Side-chain replacements in a nanobody directed at an ArsR family regulator

The target was an ArsR family transcriptional regulator from a Burkholderiaceae bacterium, possibly a single domain of the protein.

Target sequence: MKLQCKHIPTRPILEFIGSFNGEWCFTFHNHERSVFNVIGDIPWNLALAKMRSLIRRGLVSGCGCGCRGDFVLTEKGKAYLNEAQ

Starting nanobody (VHH) sequence: EVQLVESGGGLVQAGGFLRLSCELRGSTTNFRVRAWFRQAPGKEREFVAGMDWKTYYAEFVKGRFTISRDNAKSTVYLQMSSLKPEDTAIYFCARPLIPVEEYREENFVYWGRGTQVTVSS

Structure prediction before any mutation:
Amino acid sequence: MKLQCKHIPTRPILEFIGSFNGEWCFTFHNHERSVFNVIGDIPWNLALAKMRSLIRRGLVSGCGCGCRGDFVLTEKGKAYLNEAQ
Amino acid sequence: EVQLVESGGGLVQAGGFLRLSCELRGSTTNFRVRAWFRQAPGKEREFVAGMDWKTYYAEFVKGRFTISRDNAKSTVYLQMSSLKPEDTAIYFCARPLIPVEEYREENFVYWGRGTQVTVSS
Repeated sequence: MKLQCKHIPTRPILEFIGSFNGEWCFTFHNHERSVFNVIGDIPWNLALAKMRSLIRRGLVSGCGCGCRGDFVLTEKGKAYLNEAQ
Repeated sequence: EVQLVESGGGLVQAGGFLRLSCELRGSTTNFRVRAWFRQAPGKEREFVAGMDWKTYYAEFVKGRFTISRDNAKSTVYLQMSSLKPEDTAIYFCARPLIPVEEYREENFVYWGRGTQVTVSS
């Protein structure tokens, strides 16, 4: 089965971003706040597509360009984390 | 291509300590999730400790083991102390393909060959 964005869990990504208390998260490799540390052992374009999906859904603010990111949780993203599982 | 290499196992007396190492080789990503599992003879493989940006421990650990990492060496450690004979097992390092919400064996794709830990009375 080929991995798609829907197979990548959203909650761990949002928890990671939220753990930095509003500091930006990035697409840079080898940075402690890089989302690529948490998103999976997956192709770069799939990881970026997942981040674009989270931005489109209003859960994450930032740029899906692949250069920098500057990701933070939106209020909707924070509300997502407060929902019961 | 991706390979997990465990080391640091051995024979130790009850109450002793060991430090296990798990080196990741051949990875093309910086995905950080790593976990330790163990399997005693005749038993199912069970979760011991795991790490993403936070640490997670099985209840039987009760503060005796500490998981840590050295990202420059792509290595995760398991510092084991107050070892008991029931800790005798093969300890495996494992890595999933995507983030895990539970540290269950079936969620992990890459496995090391394991390192034997034997705790004598």

The site combined helical residues of the target, including P12, E15, F16, N37 and V38, with loop residues L3, P9 and I39 to D41. Both chains are numbered sequentially, without an antibody numbering scheme. All structures and outcomes were computational predictions, and none was checked by experiment. Replacements refer to the binder, and each step was built on and compared with the current lead, initially the starting design.

The first step combined T29R in CDR1 with R95H/P96H in CDR3. T29 had hydrogen-bonded to target D41, R95 had formed a salt bridge with it, and P96 had grazed it. Predicted binding dropped sharply, and no reliable pose emerged. Disturbing two polar partners of one carboxylate was a plausible cause, but the three replacements could not be separated.

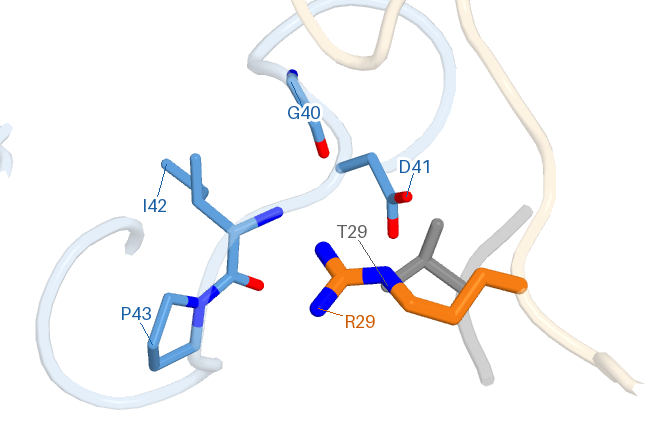
T29R near target G40, D41 and I42, with the variant overlaid on the earlier pose (old side chain gray, new orange, target residues blue). The close-ups each come from a single predicted structure, whose polar contacts are dashed; the discussion ignores those that don't recur across predictions.

R32G removed a CDR1 side chain that lay against target N37, to which this residue was also hydrogen-bonded backbone to backbone. It shifted predicted binding unfavorably and left the pose uncertain. Glycine can still make a backbone bond, so lost packing or added loop flexibility seemed the likelier cause.

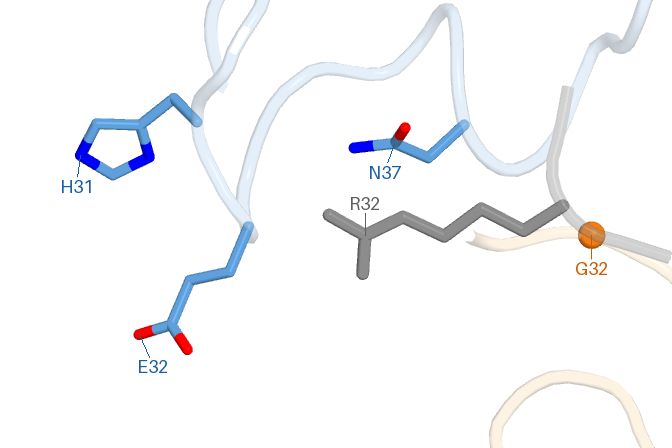
R32G with target H31, E32 and N37.

Next, P96V alone replaced the CDR3 proline at the fringe of target D41. Modelled binding was far down on the current lead, with no dependable placement of the binder. So slight a contact could not explain this; the proline ring may have held the loop in shape.

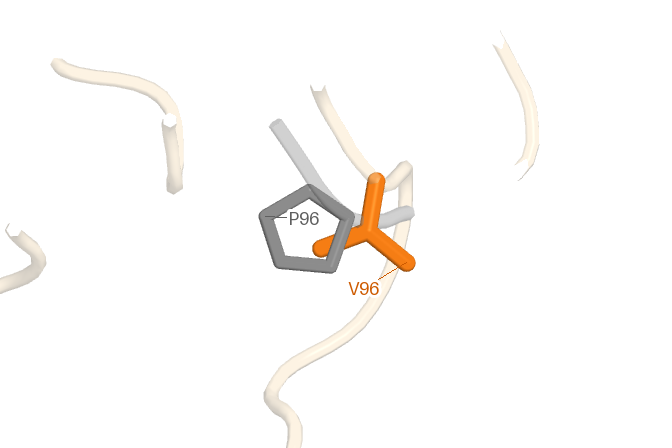
P96V, with no target residue near enough to be shown.

T29I exchanged the threonine that touched and hydrogen-bonded to target D41 for another branched residue. Against the current lead, the variant ranked much lower for predicted binding and had no well-defined pose. A larger side chain without a hydroxyl probably suited the neighboring carboxylate poorly.

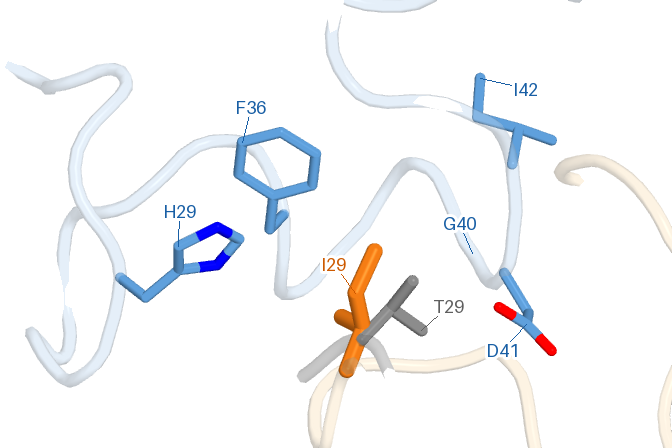
T29I with target H29, F36, G40, D41 and I42.

I98L altered a CDR3 residue resting on target L3 and P9. Computed affinity improved, and the variant became the current lead. L98 kept both contacts and added target I8, suggesting that branching farther from the backbone fitted this nonpolar patch better. Elsewhere, binder N30 gained a hydrogen bond to target H29, while binder W53 lost contact with target P12.

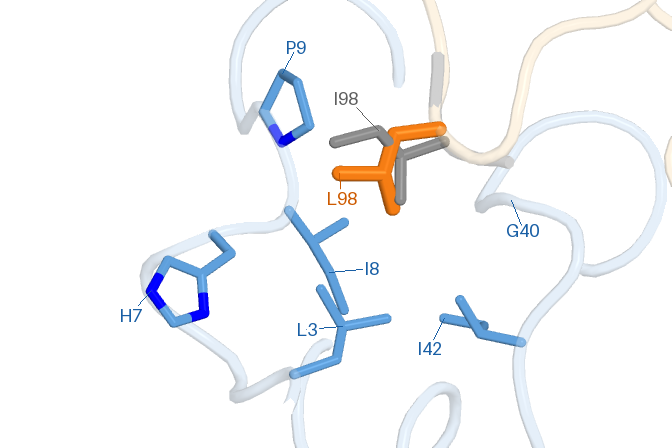
I98L with target L3, H7, I8, P9 and I42.

P99V replaced the adjacent proline, which had touched target P9, P12 and I39. The prediction was better binding, and the replacement was carried forward. V99 stayed against P12 and I39 and formed a backbone hydrogen bond with I39, probably using the amide hydrogen that proline lacks. Binder L98 also reached target I42 and binder W53 regained target P12, although binder R32 lost a hydrogen bond to target N37.

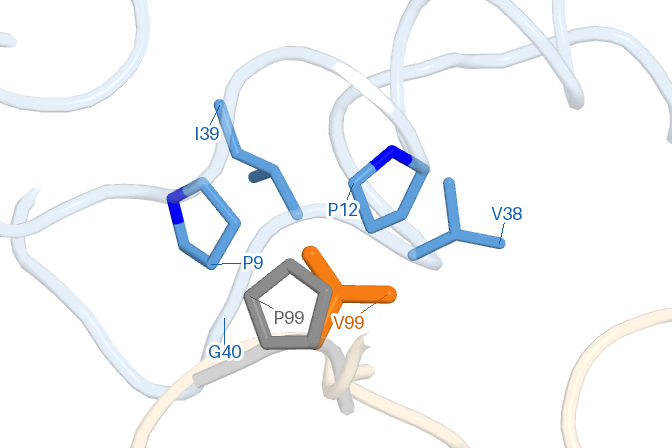
P99V with target P9, P12, V38, I39 and G40.

K54R changed a CDR2 lysine that had no persistent contact with the target. Predicted binding rose, making this the current lead. R54 formed a salt bridge with target E15, and binder R32 gained another with target E32. Arginine's longer reach may have helped, though the contribution of each bridge was unclear.

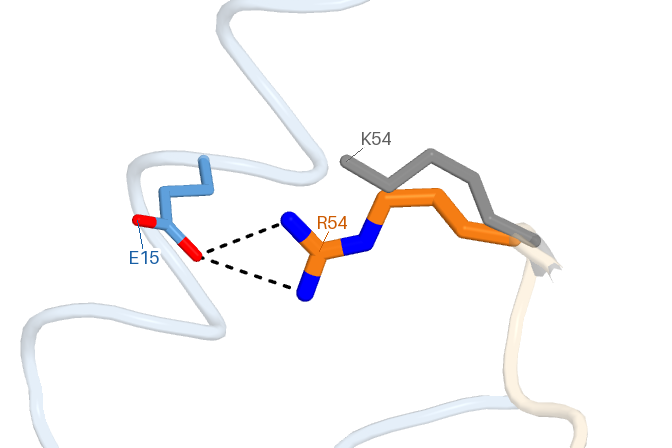
K54R with target E15.

The next step was R32Y/L98I/V99A. R32 had engaged target E32 and N37, L98 had covered target L3, H7, I8, P9 and I42, and V99 had met target P9, P12 and I39. The combination left predicted binding about where it was and was not adopted. Y32 traded the salt bridge for hydrogen bonds to N37 and the E32 backbone. I98 retained only L3 and I8, and A99 kept its backbone bond to I39 but lost the packing there. Gains and losses may have cancelled.

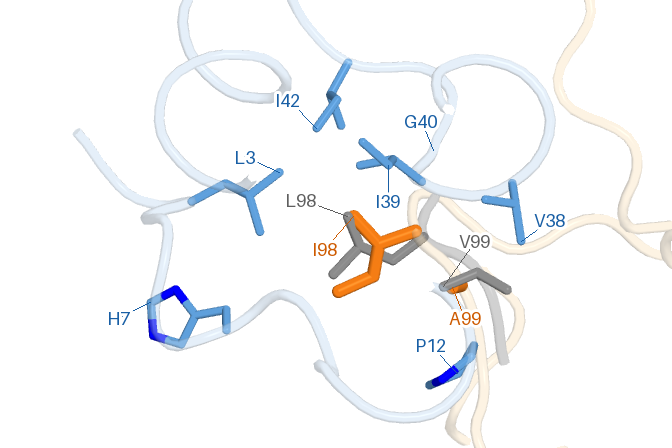
L98I/V99A with target L3, H7, P12, V38, I39 and I42.

W53V shortened the CDR2 residue spanning target P12, E15, F16 and V38. Computed binding fell far below that of the current lead. V53 reached only F16, binder D52 came close to the like-charged target E15, and binder F31 and R95 lost packing against target D41. Valine was probably too small to cover the surface beneath the indole ring.

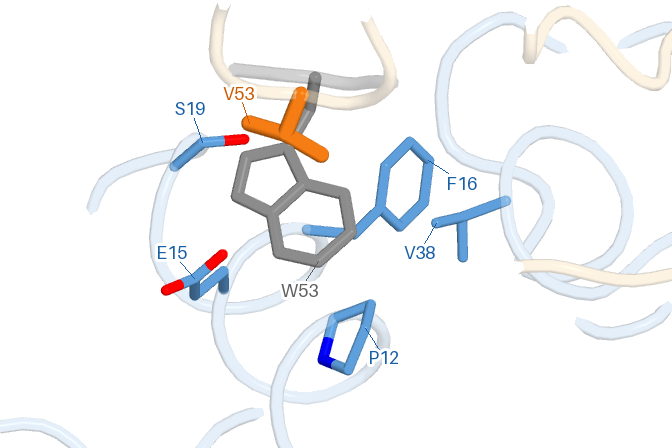
W53V with target P12, E15, F16, S19 and V38, the old binder overlaid on the new pose.

R32Y/V33I/Y110H paired two CDR1 replacements with one in CDR3. R32 had contacted target E32 and N37, V33 had no lasting partner, and Y110 had only brushed target D41. The variant ranked higher for predicted binding and became the current lead. Y32 gave up the salt bridge but kept the backbone bond and packing with N37, both Y32 and I33 met target V38, and H110 remained peripheral. Fuller burial of V38 was a plausible reason, although no single replacement could be credited.

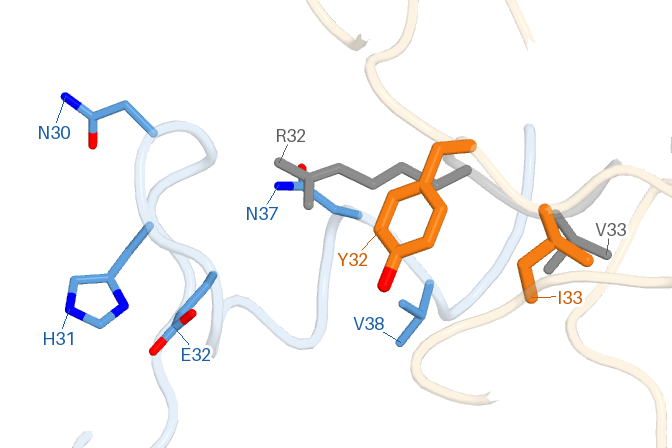
R32Y/V33I with target N30, H31, E32, N37 and V38.

R54K restored lysine in place of the arginine paired with target E15. Predicted affinity held steady, and the current lead kept R54. K54 made no stable contact, so the salt bridge appeared dispensable in this background, despite the earlier gain with arginine.

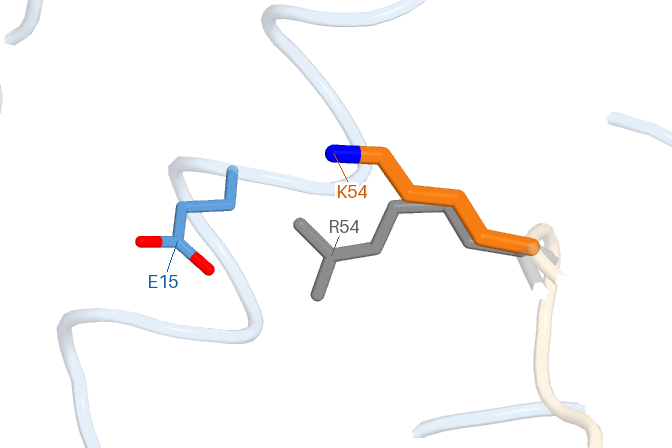
R54K with target E15.

S27N replaced a CDR1 serine that scarcely reached target D41. The model indicated no real difference in binding, and the replacement was not kept. N27 was equally marginal. Binder T29 lost its hydrogen bond and packing with D41 at no evident cost, suggesting that the earlier T29I penalty involved more than a missing bond.

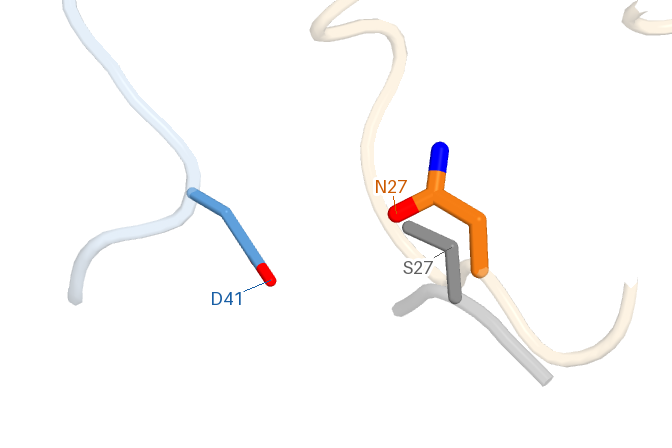
S27N with target D41.

W53L put a medium-sized aliphatic residue in place of the tryptophan on target P12, E15, F16 and V38. Predicted binding dropped steeply. Like valine, L53 touched only F16. Binder Y32 and V99 picked up target F16 and V38, respectively, but binder F31 and L97 lost packing with target D41. Hydrophobicity apparently could not substitute for a broad ring.

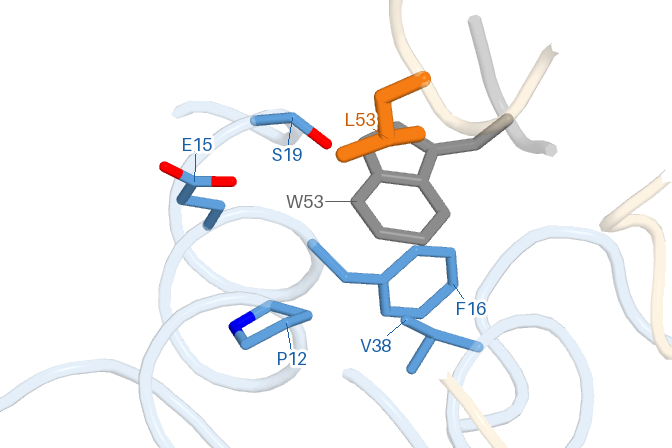
W53L with target P12, E15, F16, S19 and V38.

F31L replaced the CDR1 phenylalanine lying along target V38, I39, G40 and D41. It caused a large unfavorable shift in modelled binding. L31 retained only V38 and G40, and binder N30 lost contact with target H29, although binder Y32 gained a hydrogen bond to target N37. The flat ring probably covered this stretch in a way leucine could not.

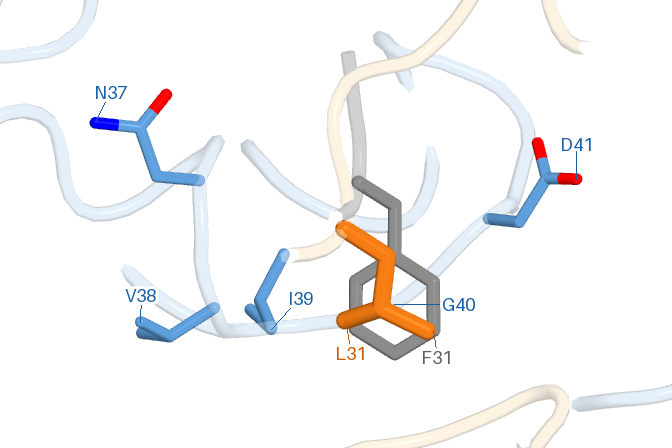
F31L with target N37, V38, I39, G40 and D41.

R54I/V99A/V100E changed the partner of target E15, the valine on target P9, P12 and I39, and a CDR3 valine at the edge of P12. Predicted binding was far down on the current lead. Neither I54 nor E100 held a contact, and A99 packed only against P12 while keeping its backbone bond to I39. Since the E15 bridge and V99 had each been lost before without a net penalty, the cause may have been cumulative or lain with I54 or E100.

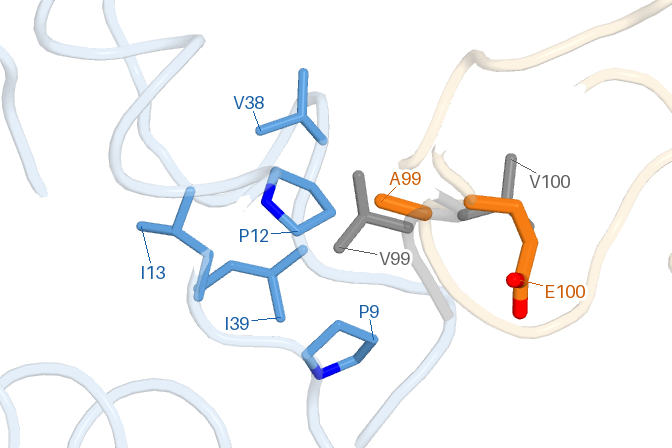
V99A/V100E with target P9, P12, I13, V38 and I39.

W53E substituted an acid for the tryptophan covering target P12, E15, F16 and V38. The variant ranked far lower for predicted binding, and its pose could not be established. Beyond the loss of the ring, a carboxylate would likely be ill-suited to a largely nonpolar patch beside E15.

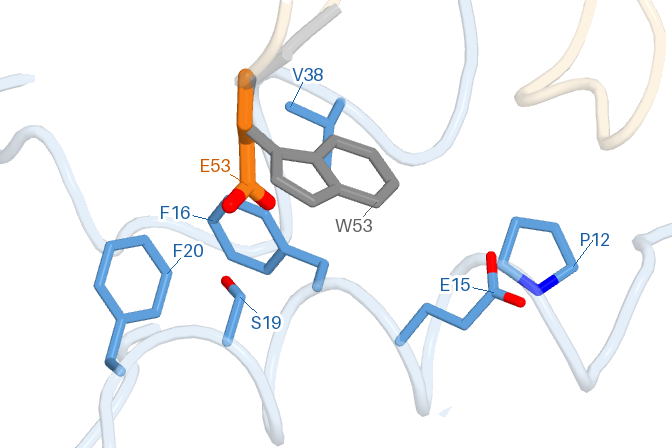
W53E with target P12, E15, F16, F20 and V38, the variant overlaid on the earlier pose.

V99L lengthened the residue contacting target P9, P12 and I39. Computed affinity declined. L99 preserved the backbone bond and added target I13 and V38, but binder W53 lost target P12 and binder T29 lost packing with target D41. The extra bulk may have displaced other parts of the interface.

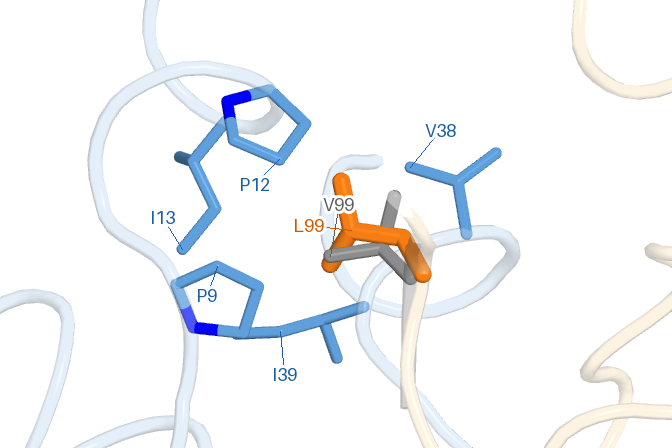
V99L with target P9, P12, I13, V38 and I39.

The best design overall carried R32Y/V33I/K54R/I98L/P99V/Y110H. It was predicted to bind far better than the starting nanobody, with a confidently modelled interface.

Final sequence: EVQLVESGGGLVQAGGFLRLSCELRGSTTNFYIRAWFRQAPGKEREFVAGMDWRTYYAEFVKGRFTISRDNAKSTVYLQMSSLKPEDTAIYFCARPLLVVEEYREENFVHWGRGTQVTVSS

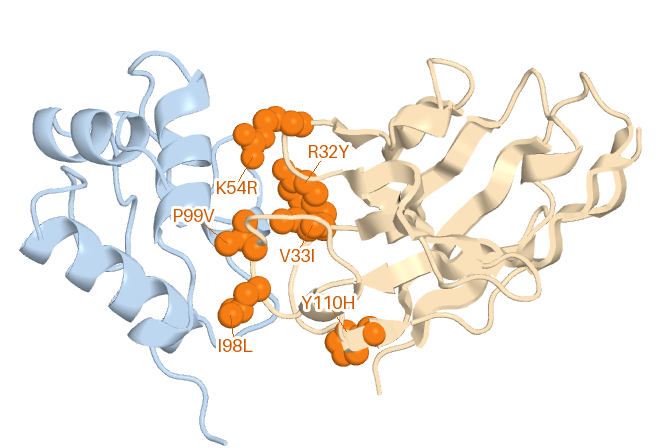
The final complex, with the target pale blue, the binder pale orange and side chains differing from the start as orange spheres.

For this target, the predictions favored two aromatic anchors on the binder: W53 across target P12, E15, F16 and V38, and F31 along target V38 to D41. In CDR3 they favored leucine at 98 for the patch around target L3, I8 and P9, and a compact valine at 99 with a backbone amide available to target I39. Around target D41, they supported retaining binder T29 and the nearby P96; R95 supplied a salt bridge there but was never varied alone. Binder Y32 and I33 against target V38 were favored as a group with H110, whereas R54 opposite target E15 appeared optional. The predictions argued against smaller or acidic residues at binder position 53, leucine at 31 or 99, isoleucine at 29, glycine at 32 and valine at 96.